Side-chain changes in a minibinder against a bacterial STAS domain

Tryptophan was the most distinctive residue of the target site, appearing twice on one helix of a bacterial STAS domain-containing protein. A neighboring helix and a leucine-rich stretch completed the surface presented to a 79-residue helical minibinder. All structures and binding effects reported here were predicted by computation, and none was measured.

Target sequence: MSDSPGITTLRLRPSLDPTAIEELLRDLRKARNTAVVVEAGDVARVSTVALQALLSAWMTWRSDGHDFHVAAASPALVDAAALLGLPRDFLAREGLAS

Starting binder sequence: MPTKKEKKKAQEKFIEDALKYFEDPKNKYDSFIYRMAILGLEEFIKSTGYVSEKVIELYNLLKKLFKEAEEEERKAKNN

Co-folded model of the target and the binder:
Amino acid sequence: MSDSPGITTLRLRPSLDPTAIEELLRDLRKARNTAVVVEAGDVARVSTVALQALLSAWMTWRSDGHDFHVAAASPALVDAAALLGLPRDFLAREGLAS
Amino acid sequence: MPTKKEKKKAQEKFIEDALKYFEDPKNKYDSFIYRMAILGLEEFIKSTGYVSEKVIELYNLLKKLFKEAEEEERKAKNN
Repeated sequence: MSDSPGITTLRLRPSLDPTAIEELLRDLRKARNTAVVVEAGDVARVSTVALQALLSAWMTWRSDGHDFHVAAASPALVDAAALLGLPRDFLAREGLAS
Repeated sequence: MPTKKEKKKAQEKFIEDALKYFEDPKNKYDSFIYRMAILGLEEFIKSTGYVSEKVIELYNLLKKLFKEAEEEERKAKNN
């Protein structure tokens, strides 16, 4: 669900299966040049491809000079990132992570 | 708390899954997605320190796909 121009909010499904990932990639492409907030509190099942997409988006938005953060990352998402050895900053940069 | 061995196994699977994904002709994308994937792979390497022959293969594949997509888009834009 997108917000007004300049800020885009994306809500992740509880299960990040291949269909959800393709939807996420499509939404990210459309949100190009806007600040993005990813609502990830409901995520219960995380694939490695889903983590790749989030990390990739985080780096891309930073490289392009736009804000990107994950709001309220679920325990499943945090644990999956920890398993891969990824930094916590990518999930908690400026959001409501606690 | 994953052990170093568990992390390494997960990292290996991550790269293998990504290679399989982008080698599949059903998964064709535009240059924006390929650039995004390249930046993500670079951060993955920097953050984890994990490098293998498959990581290099994936990096080269993504750069090839990016260049091909970029060229196709340039031609379409000029029409």

Every change was made in the binder. Each variant was built on and compared with the template, meaning the best design up to that point, and its changes were carried forward only where stated.

The change p.Phe32Ile, in the binder's second helix, was predicted to weaken binding. Phenylalanine had lain against target Arg29, Arg32, Thr60 and Trp61, whereas isoleucine reached only the arginines. The shorter, branched side chain apparently could not bridge the two target helices as the flat ring had.

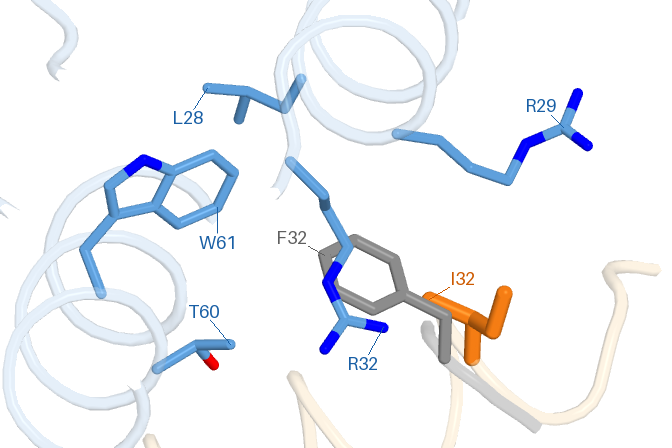
The p.Phe32Ile site near target Arg29, Arg32, Thr60 and Trp61, with the old side chain in gray, the new one in orange and target residues in blue. In every panel, a dashed line is a polar contact in that particular model; the text counts only contacts that most of the models share.

Combining p.Phe32Gly with p.Thr48Phe produced a large predicted loss. Glycine removed the bridging ring, while phenylalanine added bulk where binder Thr48 had only grazed target Leu84, Gly85 and Leu86. The complex could not be modelled reliably, and neither change could be singled out.

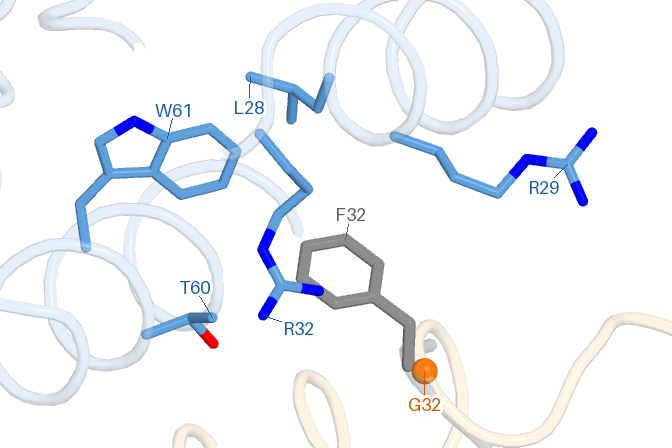
The p.Phe32Gly site with target Arg29, Arg32, Thr60 and Trp61.

With p.Arg35Gly, in the second helix, predicted affinity was essentially unchanged. The arginine's hydrogen bond to target Ser63 and salt bridge to target Asp64 disappeared, and glycine made no lasting contact. These polar pairings probably contributed little, as is common where water competes for them.

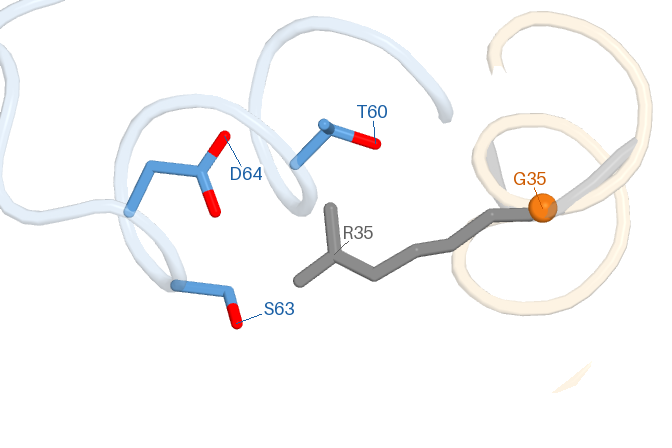
The p.Arg35Gly site with target Thr60, Ser63 and Asp64.

In the first helix, p.Gln11His was predicted to strengthen binding. Both residues rested on target Leu84 and hydrogen-bonded to its backbone, so the local contacts did not explain the gain. The more rigid ring may have seated the helix better, since binder Lys13 and Asp17 now pressed against target Thr48 and binder Tyr21 met target Ile21, although binder Phe14 left target Thr48. This variant became the template.

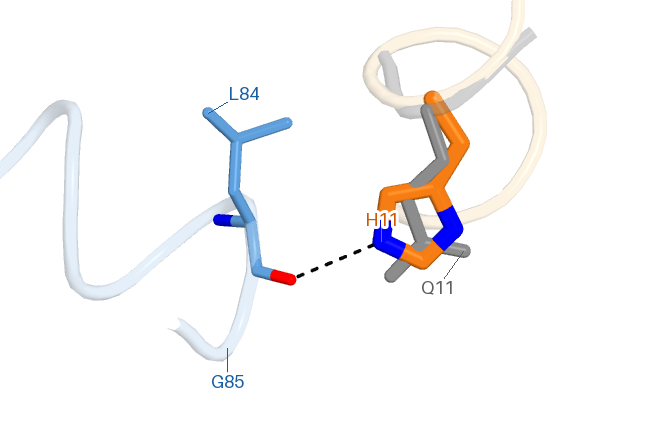
The p.Gln11His site with target Leu84 and Gly85.

The loop change p.Val51Lys was computed to be neutral. Neither valine nor lysine made persistent contact with the target, which probably explained why the added charge was tolerated.

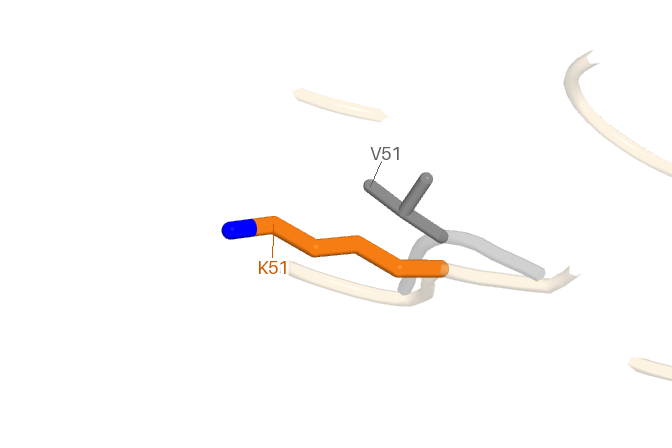
The p.Val51Lys site, with no target residue close enough to be drawn.

Predicted affinity decreased with p.Phe32Leu. Like isoleucine, leucine stayed against target Arg29 and Arg32 but lost target Thr60 and Trp61. A new hydrogen bond from binder Tyr29 to target Glu22 did not make up the difference. Hydrophobicity alone thus seemed insufficient here without the ring's reach and shape.

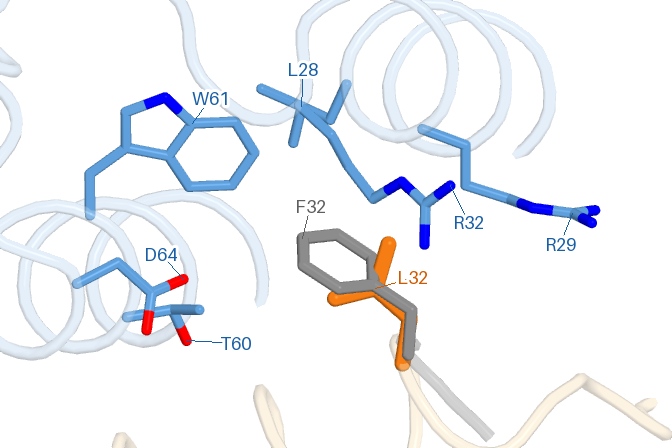
The p.Phe32Leu site with target Arg29, Arg32, Thr60 and Trp61.

Together, p.His11Tyr and p.Phe32Leu were predicted to diminish binding sharply. Tyrosine still touched target Leu84 but lacked the hydrogen bond to its backbone, and leucine retained only target Arg32. Because the leucine alone had cost less, the tyrosine probably added to the loss, perhaps because its hydroxyl lay too far out to replace histidine's bond.

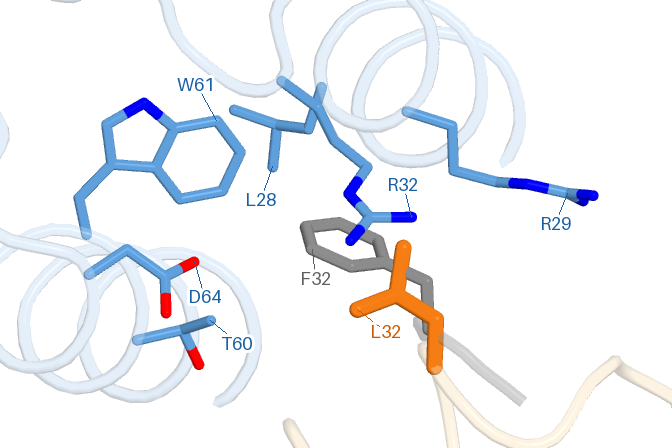
The p.Phe32Leu change in the paired variant, with target Arg29, Arg32, Thr60 and Trp61.

A variant carrying p.Asp17Glu, p.Glu43Gln and p.Phe44Glu was computed to be highly unfavorable. In the first helix, the longer Glu17 lost the aspartate's hydrogen bond to target Thr48. In the second, Gln43 kept target Leu55 and Met59 but left Trp58 and Pro87. Binder Glu44 hydrogen-bonded to target Gln52, but put a charge where phenylalanine had skirted the nonpolar target Leu55 and Leu86. Binder His11 also disengaged from target Leu84. This variant alone could not apportion the loss.

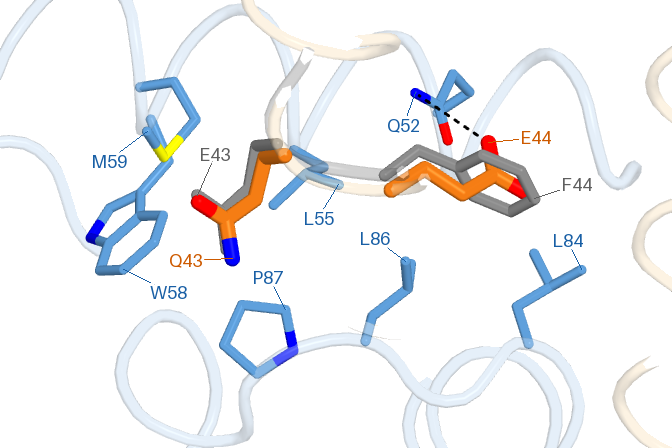
The p.Glu43Gln and p.Phe44Glu sites with target Gln52, Leu55, Trp58, Met59, Leu86 and Pro87.

The combination of p.Ile15Thr, p.Asp17Thr and p.Met36Leu gave a steep drop in predicted affinity. Binder position 15 had no stable target contact before or after. Binder Thr17 lost the bond to target Thr48 and merely brushed target Val49. In the second helix, Leu36 kept the backbone hydrogen bond to target Ser56 and contact with Ala57, but missed target Leu28 and Thr60, which the longer, flexible methionine had reached. Either loss could have mattered, as could the removal of a nonpolar side chain at position 15.

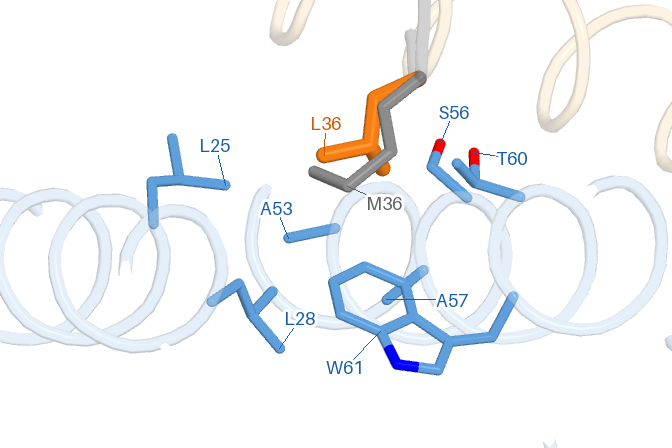
The p.Met36Leu site with target Leu28, Ser56, Ala57 and Thr60.

On its own, p.Glu43Gln left predicted affinity about the same. Glutamine lay along target Leu55, Trp58, Met59 and Pro87 just as glutamate had, suggesting that shape mattered more than charge. The earlier loss involving this change therefore probably arose from its companions at binder positions 17 and 44.

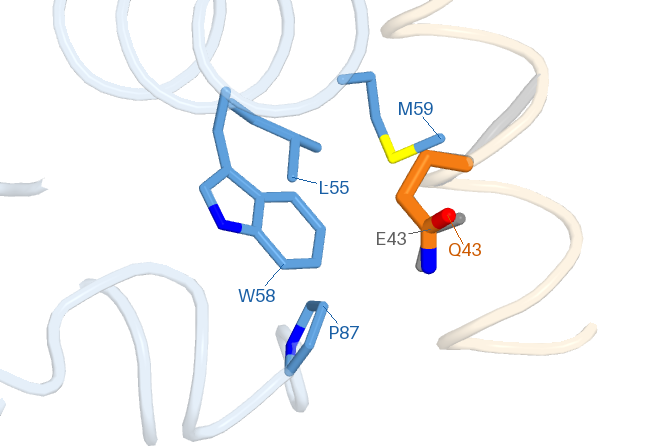
The p.Glu43Gln site with target Leu55, Trp58, Met59 and Pro87.

Introducing p.Gly40Lys into the second helix was predicted to weaken binding severely. Glycine had sat just within reach of target Leu55 and Ser56, and with lysine no dependable binding arrangement emerged. The helices probably approached too closely here to admit a long, charged side chain.

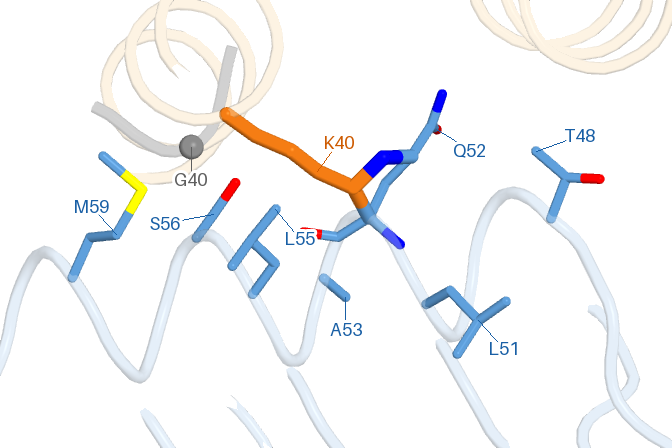
The p.Gly40Lys site with target Gln52, Leu55, Ser56 and Met59.

A large predicted loss accompanied p.Lys13Gln with p.Gly40Ser. Binder Gln13 kept only a marginal version of the lysine's contact with target Thr48. Serine touched target Ser56 and hydrogen-bonded to the backbone of target Gln52, but binder Met36 lost target Leu28 and binder Glu43 lost target Trp58. Even a small side chain at position 40 may have pushed the helices apart, although the serine was not tested alone.

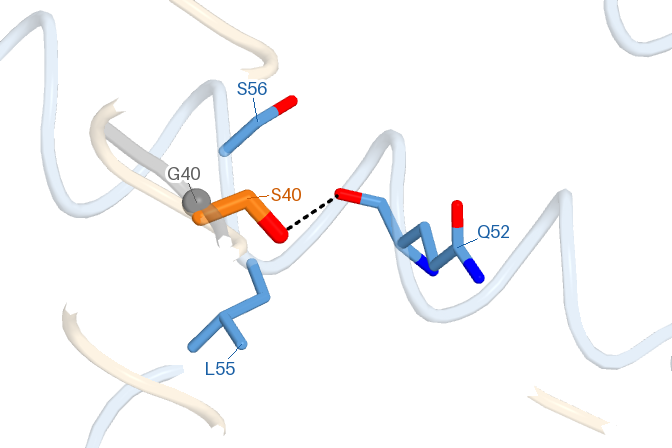
The p.Gly40Ser site with target Gln52, Leu55 and Ser56.

For p.Phe44Met, predicted affinity decreased greatly. Methionine settled against target Leu86, which phenylalanine had only skimmed in the template, so direct contact did not explain the result. Farther away, binder Phe14 lost target Leu84 and binder Asp17 lost its bond to target Thr48. The ring may have helped to position the binder's helices, which would also fit the loss in the variant with glutamate here.

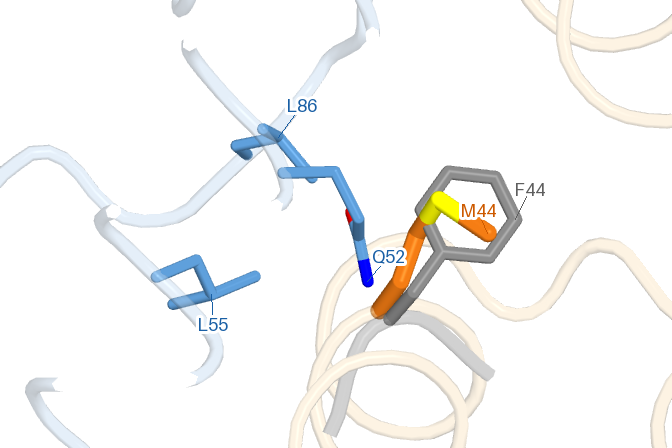
The p.Phe44Met site with target Gln52, Leu55 and Leu86.

The second-helix pair p.Ile33Asp and p.Leu39Gln was computed to be unfavorable. Aspartate gave up isoleucine's contact with target Leu25 for a salt bridge to target Arg29. Glutamine exchanged leucine's packing against target Thr60 for hydrogen bonds to target Thr60 and Ser63. Binder Tyr29 also left target Leu25. Taken together, the new polar bonds apparently did not repay the lost nonpolar burial.

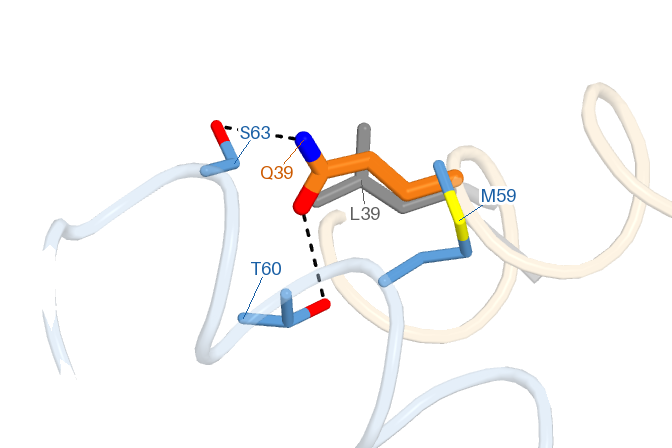
The p.Leu39Gln site with target Met59, Thr60 and Ser63.

Making p.Lys7Arg, p.Ala18Leu and p.Lys77Ala together was predicted to boost binding. In the first helix, lysine had scarcely reached target Leu83, whereas arginine hydrogen-bonded to the backbones of target Ala82 and Leu83 and lay against Leu84. Its guanidinium group suited the free carbonyls typical of a helix end. Binder Leu18 filled space against target Thr48, Val49 and Gln52 that alanine had left largely open. Position 77, in the third helix, stayed clear of the target. The shares of the gain were unresolved, and all three changes entered the template.

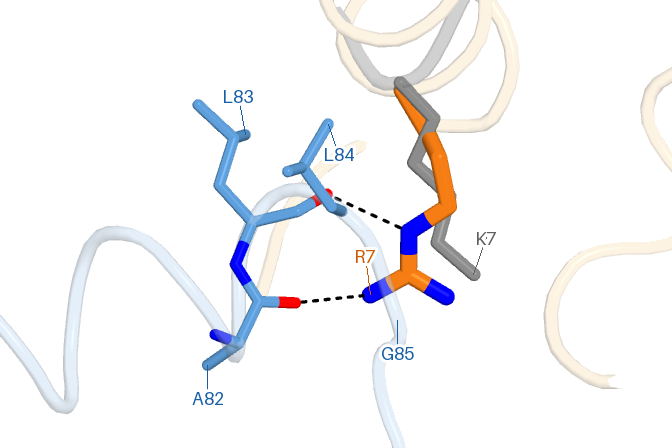
The p.Lys7Arg site with target Ala82, Leu83, Leu84 and Gly85.

The first-helix changes p.Leu18Val and p.Tyr21Trp yielded a predicted gain. Valine kept target Val49 and Gln52 while releasing Thr48. Tyrosine had touched only target Val49 in the template, whereas tryptophan extended over target Pro18, Ile21 and Glu22 as well. The broader ring plausibly covered more of this mostly nonpolar patch, but its effect could not be separated from the valine's. The template took on both changes.

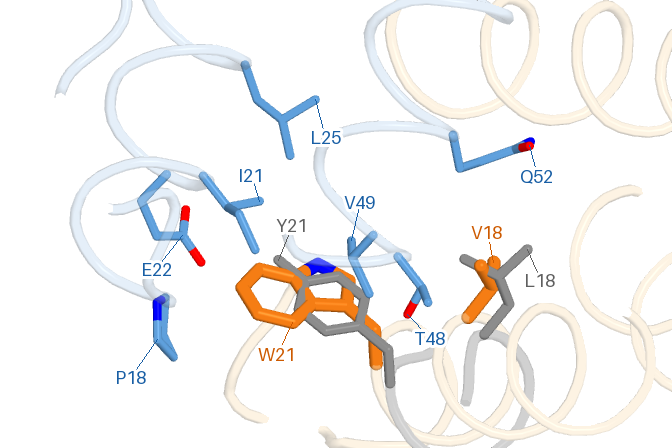
The p.Tyr21Trp and p.Leu18Val sites with target Pro18, Ile21, Glu22, Val49 and Gln52.

No appreciable shift in predicted affinity followed p.Leu41Val in the second helix. Both side chains made only glancing contact with target Gln52, so shortening the residue probably cost little. Binder Glu43 lost target Pro87 without evident penalty.

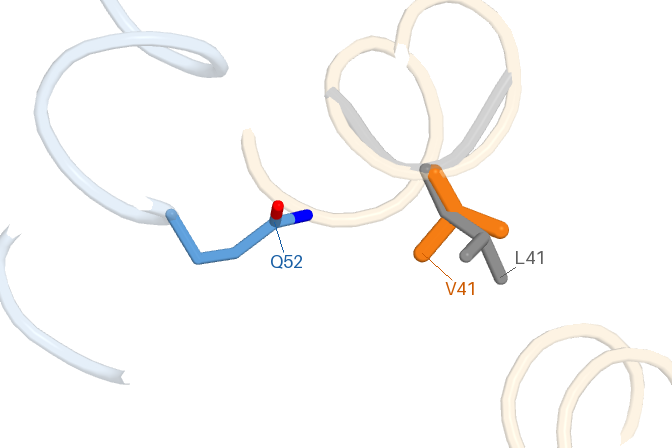
The p.Leu41Val site with target Gln52.

The change p.Arg7Thr was predicted to diminish binding. Threonine only grazed target Leu83, forfeiting the backbone hydrogen bonds to target Ala82 and Leu83 and the contact with Leu84. It was probably too short to reach the helix end, which supported a role for arginine in the earlier predicted gain.

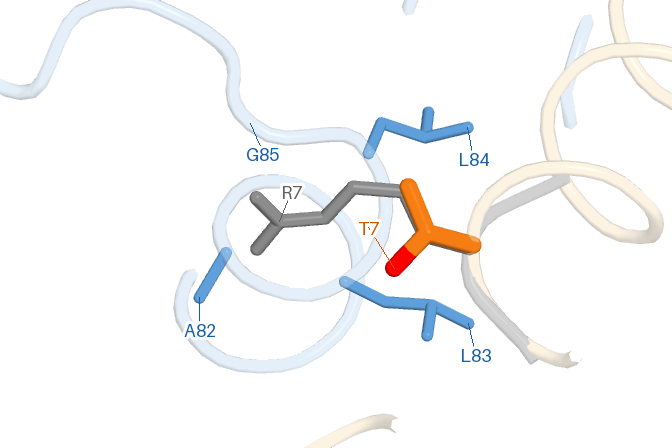
The p.Arg7Thr site with target Ala82, Leu83, Leu84 and Gly85.

The best design overall was the template carrying p.Lys7Arg, p.Gln11His, p.Ala18Val, p.Tyr21Trp and p.Lys77Ala. Its interface was modelled with confidence, and it was predicted to bind far more strongly than the starting design.

Final binder sequence: MPTKKERKKAHEKFIEDVLKWFEDPKNKYDSFIYRMAILGLEEFIKSTGYVSEKVIELYNLLKKLFKEAEEEERKAANN

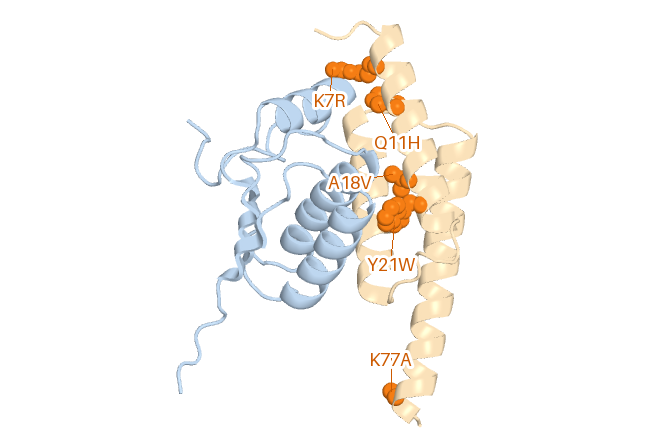
The whole final complex, with the target in pale blue, the binder in pale orange and side chains that differ from the start as orange spheres.

Along the binder's first helix, the predictions favored hydrogen-bond donors able to reach the target backbone from Ala82 to Leu84, namely arginine at position 7 and histidine at 11. They also favored valine at 18 paired with tryptophan at 21, covering the patch around target Val49 and Ile21. Binder Phe14, which was never varied, lay against target Thr48, Gln52 and Leu84. Aspartate at 17 bonded to target Thr48 and appeared worth keeping, though it was only changed in combination.

Along the second helix, the predictions favored phenylalanine at 32, spanning from the target's arginines to Trp61, glycine at 40 where the helices met, and phenylalanine at 44 beside target Leu86. Combined variants gave weaker support for the nonpolar binder residues Ile33, Met36 and Leu39. Position 43 accepted glutamate or glutamine, and positions 35, 41 and 51 tolerated the changes tried. The predictions argued against replacing either of these phenylalanines with an aliphatic residue, crowding position 40, shortening the arginine at 7 and trading nonpolar packing for new polar bonds.